Biochemist: What surface does this nanobody cover on its target, a nucleotidyltransferase from the Terrabacteria group?

The target sequence is: MDKIDFTPLEKAIKSLDEIIERYNRESYDDAIRDAMIKRFEYTYSLSLRFLNRFLKQMLPEIEDNLTFNEIIRESNRFGLLKTNLEEWTLYRQKRNMSSHTYDEDGAKSLVVVIHNFRDEAHFLLEQLKKNIND

The starting nanobody, numbered sequentially along its chain, is: QVQLVESGGGLVQPGGSLRLSCAASGFTSSDIWTNWYRQVPGQGLEWVTSIHSDGFALYADSVKGRFTVSRDNPKSTVSLQMNSLKPEDTGVYYCMALELTDDFDEHWGQGTQVTVSS

Co-folded model of the target and the binder:
């Protein structure tokens, strides 16, 4: 079984950590907020990509990429996630929203979601690295 | 059909430089990650760097400070400037593009050889 290099995901998560910390200090800076939103979007997408790659190696009968629902359910079965489909559906909705649809209240709501996602991303990275150890 | 073509590989002495290019066509989205991977002899694929179509870039520790990835969206190209090359950088360099969608389709080029040898 070929090793999966999770370094891109690890770097994305660290980059998200850094911008969240800056946002906590400079929350009224629109450019920092926009950067935090974009880094959330990148890290979300990379998380799903790496979960999909891992699950396909563990489930060799699957020829095509898994769907979003399949990724979350199978990831839960393998102990890779702390949260379930309900929370991940919320992450997906927030990723899909265009940046021009965020007013002030929507942006504040998104910040809470981003903090929760950051915690989940750290957990899933740790689980992926433990399960691919060779 | 999405197509990626790498170019710019070659033979260079240690300490030298090369500039790789990845020319892309056929994408339907502007929200794309372009990645450079390398196949080092005797090892699997190693991630080198990624750049998003908006310019945000990530680097592996082994190349940070020596390699710079950049993009030219009007020309649909991504470039990798490799400076201070070492024999350990020898390998086949592939570009891979990924649209940030739930389908996760990866599009790979054919690779370009980089050889760093005295």
């Amino acid at each position: 079984m070929d090793k999966i290099d999770f370094t891109p995901l690890e770097k994305a998560i660290k980059s998200l950590d850094e911008i969240i910390e800056r946002y906590n200090r400079e929350s009224y800076d629109d450019a920092i907020r926009d950067a935090m939103i974009k880094r959330f979007e990148y890290t979300y997408s990379l998380s799903l990509r790496f979960l999909n790659r891992f699950l396909k190696q563990m489930l060799p009968e699957i020829e095509d990429n898994l769907t979003f629902n399949e990724i979350i359910r199978e990831s839960n079965r393998f102990g890779l996630l702390k949260t379930n489909l309900e929370e991940w559906t919320l992450y997906r909705q927030k990723r899909n929203m265009s940046s021009h649809t965020y007013d002030e209240d929507g942006a504040k709501s998104l910040v809470v979601v981003i903090h929760n996602f950051r915690d989940e991303a750290h957990f899933l990275l740790e689980q992926l690295k433990k399960n691919i150890n060779d | 059909q999405v197509q990626l073509v790498e170019s710019g590989g070659g033979l260079v002495q240690p300490g030298g430089s090369l500039r790789l290019s990845c020319a892309a066509s056929g994408f339907t989205s502007s929200d794309i990650w372009t990645n450079w991977y390398r196949q080092v002899p005797g090892q699997g694929l190693e991630w080198v760097t990624s750049i998003h179509s908006d310019g945000f870039a990530l680097y592996a520790d082994s190349v940070k400070g020596r390699f710079t990835v950049s993009r030219d969206n009007p020309k649909s190209t991504v470039s990798l400037q490799m400076n201070s090359l070492k024999p350990e950088d020898t390998g086949v360099y592939y570009c891979m593009a990924l649209e940030l969608t739930d389908d996760f389709d990866e599009h790979w080029g054919q690779g370009t050889q980089v050889t760093v040898s005295s």

Structural biologist: A mostly helical face, where target Tyr42 lies among basic residues such as Lys11, Arg39 and Arg49. All three CDR loops and part of the framework meet it. Every structure and binding effect here is computed, not measured. We compare each candidate with the reference, the best design so far.

Biochemist: What does Phe56Ser do in the binder's CDR2?

Structural biologist: Phe56 rests against target Arg39 and Tyr42. The change is expected to hurt badly. No reliable binding pose emerges, probably because serine cannot replace the ring's broad packing surface.

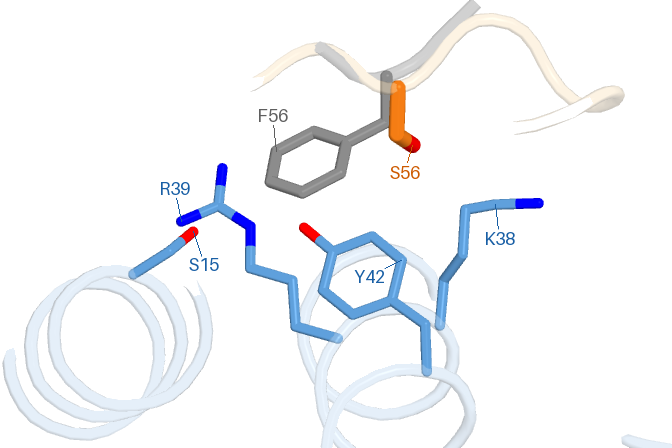
Phe56Ser, with the old side chain gray, the new one orange, and target Ser15, Lys38, Arg39 and Tyr42 blue. Here and below, any dashes link polar atoms that lie close in one sampled model; some don't hold up in repeat predictions, and the text doesn't count them.

Biochemist: And Trp33Asp, in CDR1?

Structural biologist: Trp33 also leans on target Tyr42. This is a large predicted loss, and the nanobody's placement becomes uncertain. A small acid presumably cannot cover what the indole does.

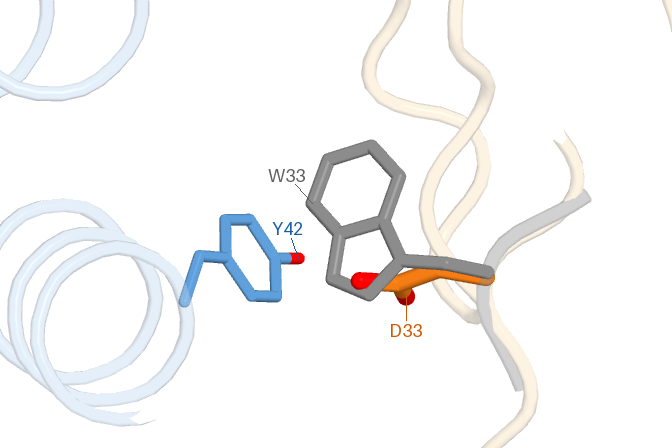
Trp33Asp near target Tyr42, with the variant overlaid on the reference pose.

Biochemist: What about His52Glu?

Structural biologist: His52, in CDR2, is another ring touching target Tyr42. Glutamate is predicted to be strongly deleterious. No convincing complex forms in the model, suggesting that ring packing matters more here than complementing the target's positive charge.

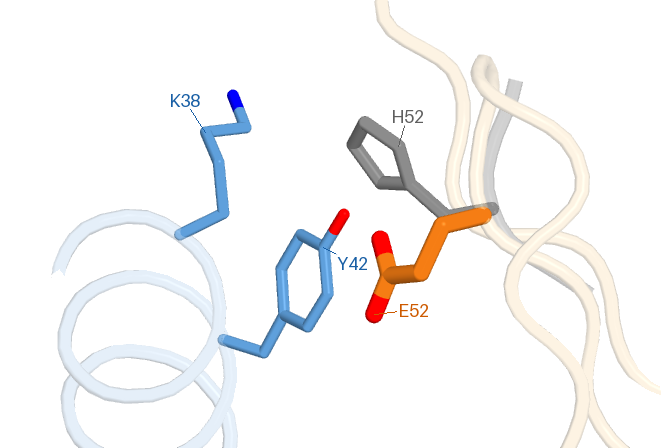
His52Glu near target Lys38 and Tyr42, with the variant overlaid on the reference pose.

Biochemist: How does Tyr59Ala fare?

Structural biologist: This CDR2 tyrosine only grazes target Lys11. Its replacement is computed to be unfavorable. Alanine grazes the same residue, but binder Lys64 now lies near Lys11, so repulsion may contribute.

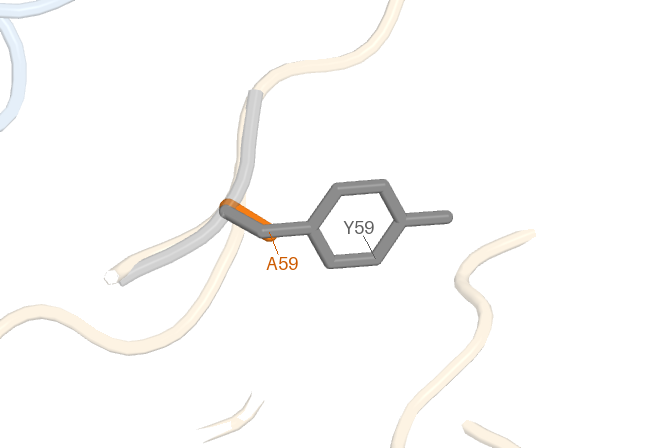
Tyr59Ala, with no target residue near enough to draw.

Biochemist: And Ser53Asp, in the same loop?

Structural biologist: Ser53 has no consistent contact with the target. The change is expected to help, and this candidate becomes the reference. Aspartate finds no lasting partner either, so the contacts leave the gain unexplained.

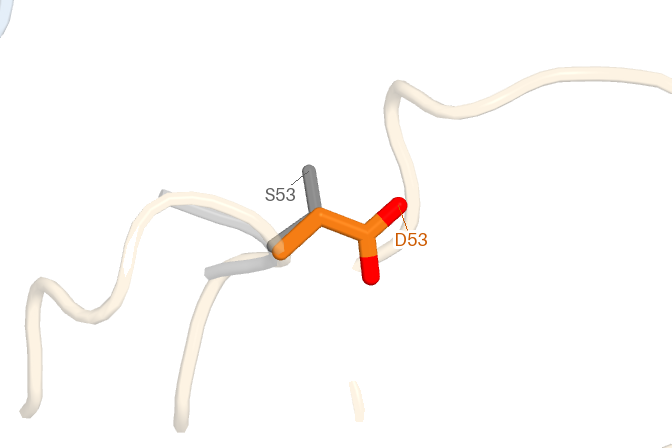
Ser53Asp, with no target residue within drawing range.

Biochemist: What happens with Leu100Ala in CDR3?

Structural biologist: Leu100 sits against target Ser45. Shortening it brings a large predicted loss. Alanine merely brushes target Ser45 and Arg95, and the backbone hydrogen bond between binder Asp103 and target Asn65 disappears. Leucine's bulk may help seat the loop.

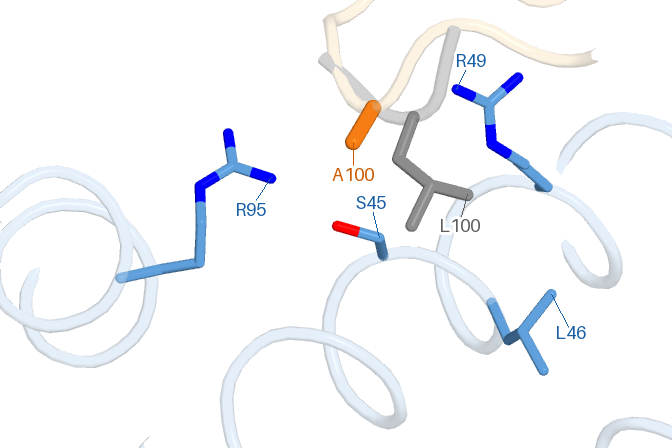
Leu100Ala with target Ser45, Leu46, Arg49 and Arg95.

Biochemist: How about Trp33Ile?

Structural biologist: Replacing the indole that meets target Tyr42 is computed to be highly unfavorable. Isoleucine still reaches Tyr42, but binder Asp54 loses its hydrogen bond to that tyrosine, and binder Phe104 leaves target Asn65. Taken with aspartate, this suggests a need for a large, flat side chain, beyond simple hydrophobicity.

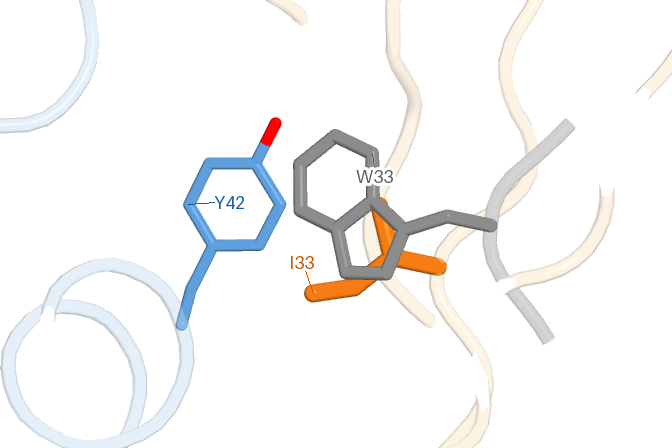
Trp33Ile beside target Tyr42.

Biochemist: What does Phe56Trp give?

Structural biologist: The phenyl ring lies against target Arg39 and Tyr42, and enlarging it is expected to hurt severely. Tryptophan keeps both contacts and adds target Ser15. However, binder Asp54 loses its bond to Tyr42, and binder Phe104 parts from target Asn52. The extra bulk may shift the surrounding interface.

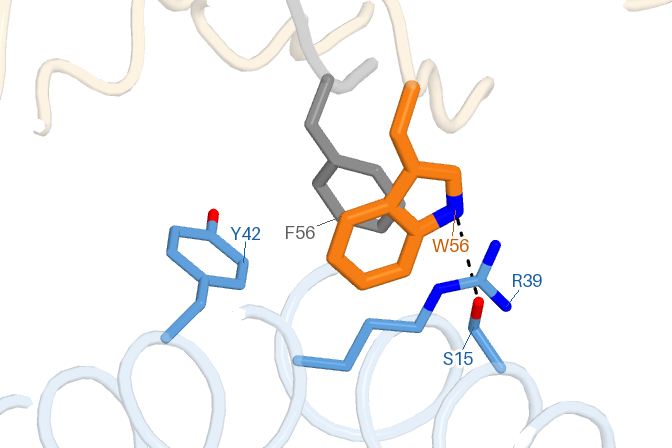
Phe56Trp with target Ser15, Arg39 and Tyr42.

Biochemist: And Asp103Leu, in CDR3?

Structural biologist: Asp103 has that backbone hydrogen bond with target Asn65. Leucine is predicted to be strongly deleterious. It settles against target Leu48 instead, while binder Leu98 comes off target Arg49. Binder Asp31 gains a salt bridge to target Lys38 but also approaches the like-charged target Glu41. The nanobody seems to shift into a poorer fit.

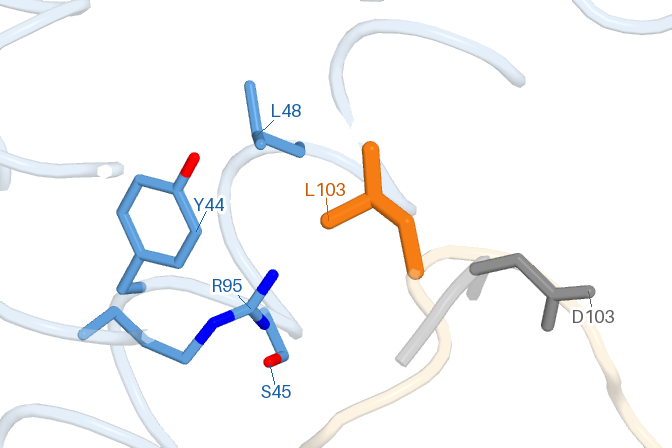
Asp103Leu with target Tyr44, Ser45, Leu48 and Arg95, the reference binder overlaid on the new pose.

Biochemist: What comes of Phe56Glu?

Structural biologist: It removes the ring from target Arg39 and Tyr42, at a large predicted loss. The model finds no dependable pose, although an acid could in principle pair with arginine. Serine, tryptophan and glutamate together imply a site that suits phenylalanine's size and shape.

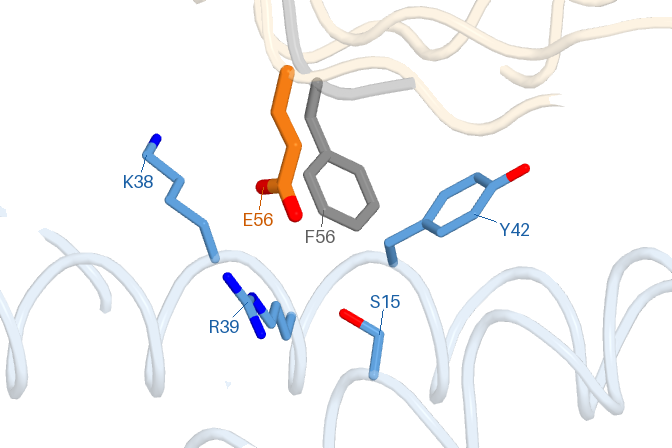
Phe56Glu with target Ser15, Lys38, Arg39 and Tyr42.

Biochemist: How does Asp103Pro compare with the reference?

Structural biologist: The starting contact is again the backbone bond to target Asn65. Proline is predicted to be roughly neutral, so the reference stays. It touches target Leu48, both it and binder Thr101 make backbone hydrogen bonds to target Arg95, and binder Asp102 bonds to target Asn96. Meanwhile, binder His52, Asp54 and Phe56 lose their contacts with target Tyr42, and binder Asp31 nears target Glu41. The new bonds, absent with leucine, may offset those costs.

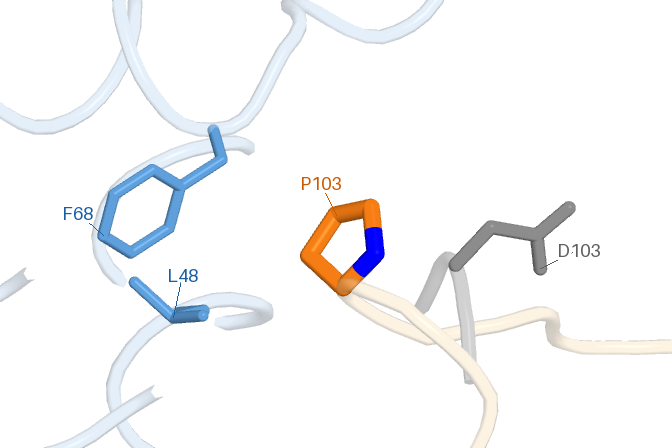
Asp103Pro with target Leu48 and Phe68, the reference binder overlaid on the new pose.

Biochemist: What about Leu100Asp?

Structural biologist: Swapping the leucine at target Ser45 for an acid is computed to be very unfavorable. Aspartate hydrogen-bonds to Ser45 and forms a salt bridge with target Arg95, yet binder Trp47 loses its backbone bond to target Asp5, and binder Phe104 leaves target Asn52. The polar contacts probably cannot repay the lost packing and the cost of stripping water from a charge.

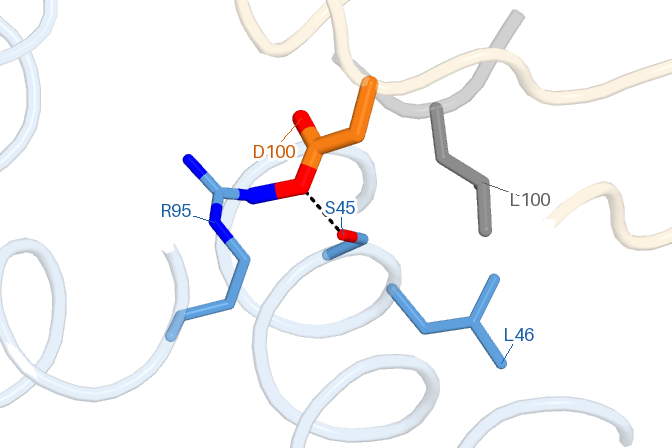
Leu100Asp with target Ser45, Leu46 and Arg95.

Biochemist: And Leu100Gln?

Structural biologist: This puts an uncharged amide where leucine meets target Ser45. It is expected to hurt greatly, despite a new hydrogen bond to that serine. All three replacements point toward a need for nonpolar bulk.

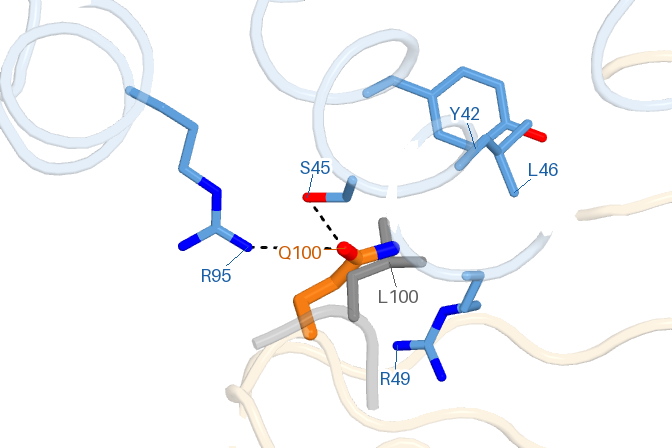
Leu100Gln with target Tyr42, Ser45, Leu46, Arg49 and Arg95.

Biochemist: What does His52Phe do?

Structural biologist: The histidine lies against target Tyr42. Phenylalanine is predicted to be beneficial and joins Ser53Asp in the reference. It keeps Tyr42 and reaches target Leu46. Binder Trp33 trades Tyr42 for target Pro8, Arg49 and Phe50, while binder Leu98 eases off Arg49. Unlike glutamate, a nonpolar ring plausibly suits this tyrosine and leucine patch.

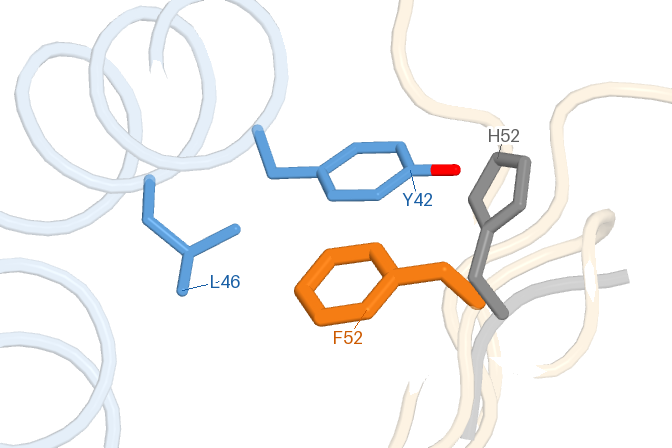
His52Phe with target Tyr42 and Leu46.

Biochemist: How about Leu98Ala, in CDR3?

Structural biologist: Leu98 now only skims target Arg49. Trimming it gives a predicted gain, which is carried into the reference. Alanine hardly touches Arg49 either, but binder Glu99 and Phe104 gain backbone hydrogen bonds to it, and binder Leu100 gains one to target Arg95. Binder Trp33 lets go of target Pro8. A smaller side chain may allow the loop's backbone to approach the arginines.

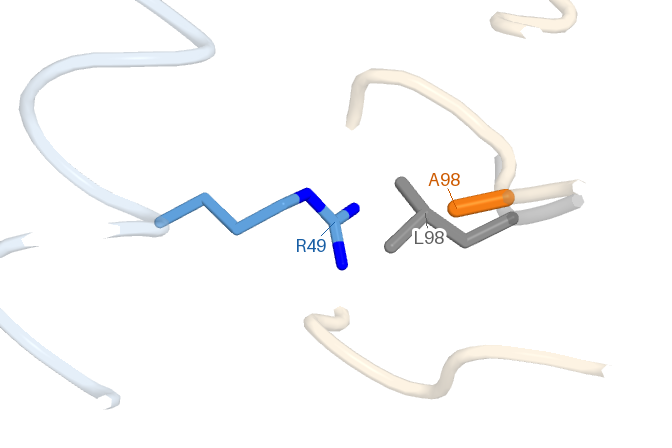
Leu98Ala beside target Arg49.

Biochemist: And Asp102Lys?

Structural biologist: Asp102, also in CDR3, forms a salt bridge with target Arg92. Reversing its charge is predicted to be about neutral, leaving the reference unchanged. Lysine has no regular partner. Backbone bonds from binder Glu99 to target Arg49 and binder Leu100 to target Arg95 vanish, while binder Asp103 and Asp105 make new ones to Arg49. The loop may compensate by rearranging.

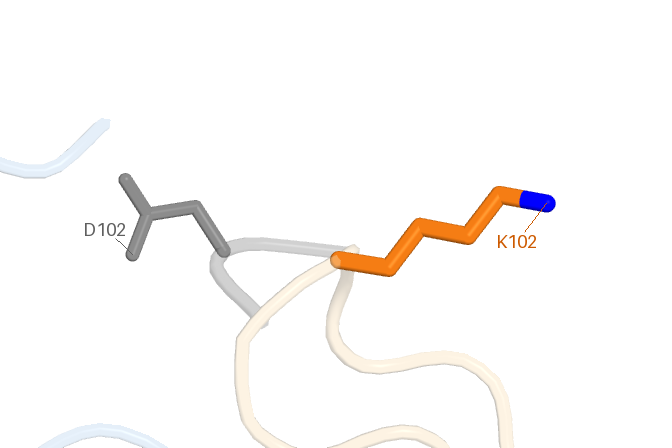
Asp102Lys, with the reference binder overlaid on the new pose and no target residue near enough to draw.

Biochemist: Which design comes out best overall?

Structural biologist: Ser53Asp+His52Phe+Leu98Ala, a large predicted gain over the start, with a confidently modelled interface. In this complex, binder Asp53 does hydrogen-bond to target Tyr42, alongside binder Asp54.

Its sequence is: QVQLVESGGGLVQPGGSLRLSCAASGFTSSDIWTNWYRQVPGQGLEWVTSIFDDGFALYADSVKGRFTVSRDNPKSTVSLQMNSLKPEDTGVYYCMAAELTDDFDEHWGQGTQVTVSS

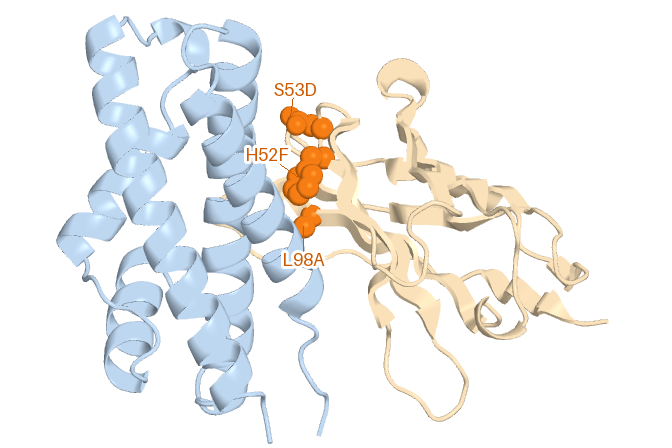
The whole final complex, with the target pale blue, the binder pale orange and the Ser53Asp+His52Phe+Leu98Ala side chains as orange spheres.

Biochemist: So what does this target want from a binder?

Structural biologist: The predictions favor aromatic packing: binder Phe52 and Phe56 around target Tyr42, and binder Trp33 against target Leu46, Arg49 and Phe50. They also favor aspartate at binder position 53, leucine's nonpolar bulk at 100 and, with Phe52 present, a small residue at 98.

Other modelled contacts are never directly varied. Binder Phe104 spans target Leu48, Arg49, Asn52, Asn65 and Ile71, while binder Trp47 and Leu58 cover the region around target Lys11. Salt bridges link binder Asp61 to Lys11, and binder Glu106 to target Arg49 and Arg53.

Within the binder, lysine at 102 and proline at 103 appear tolerated, without benefit. The predictions argue against leucine at 103, alanine at 59, shrinking Trp33 or Leu100, and resizing Phe56. Above all, they disfavor trading the packing residues at 33, 52, 56 or 100 for acids, even on a surface this rich in arginine.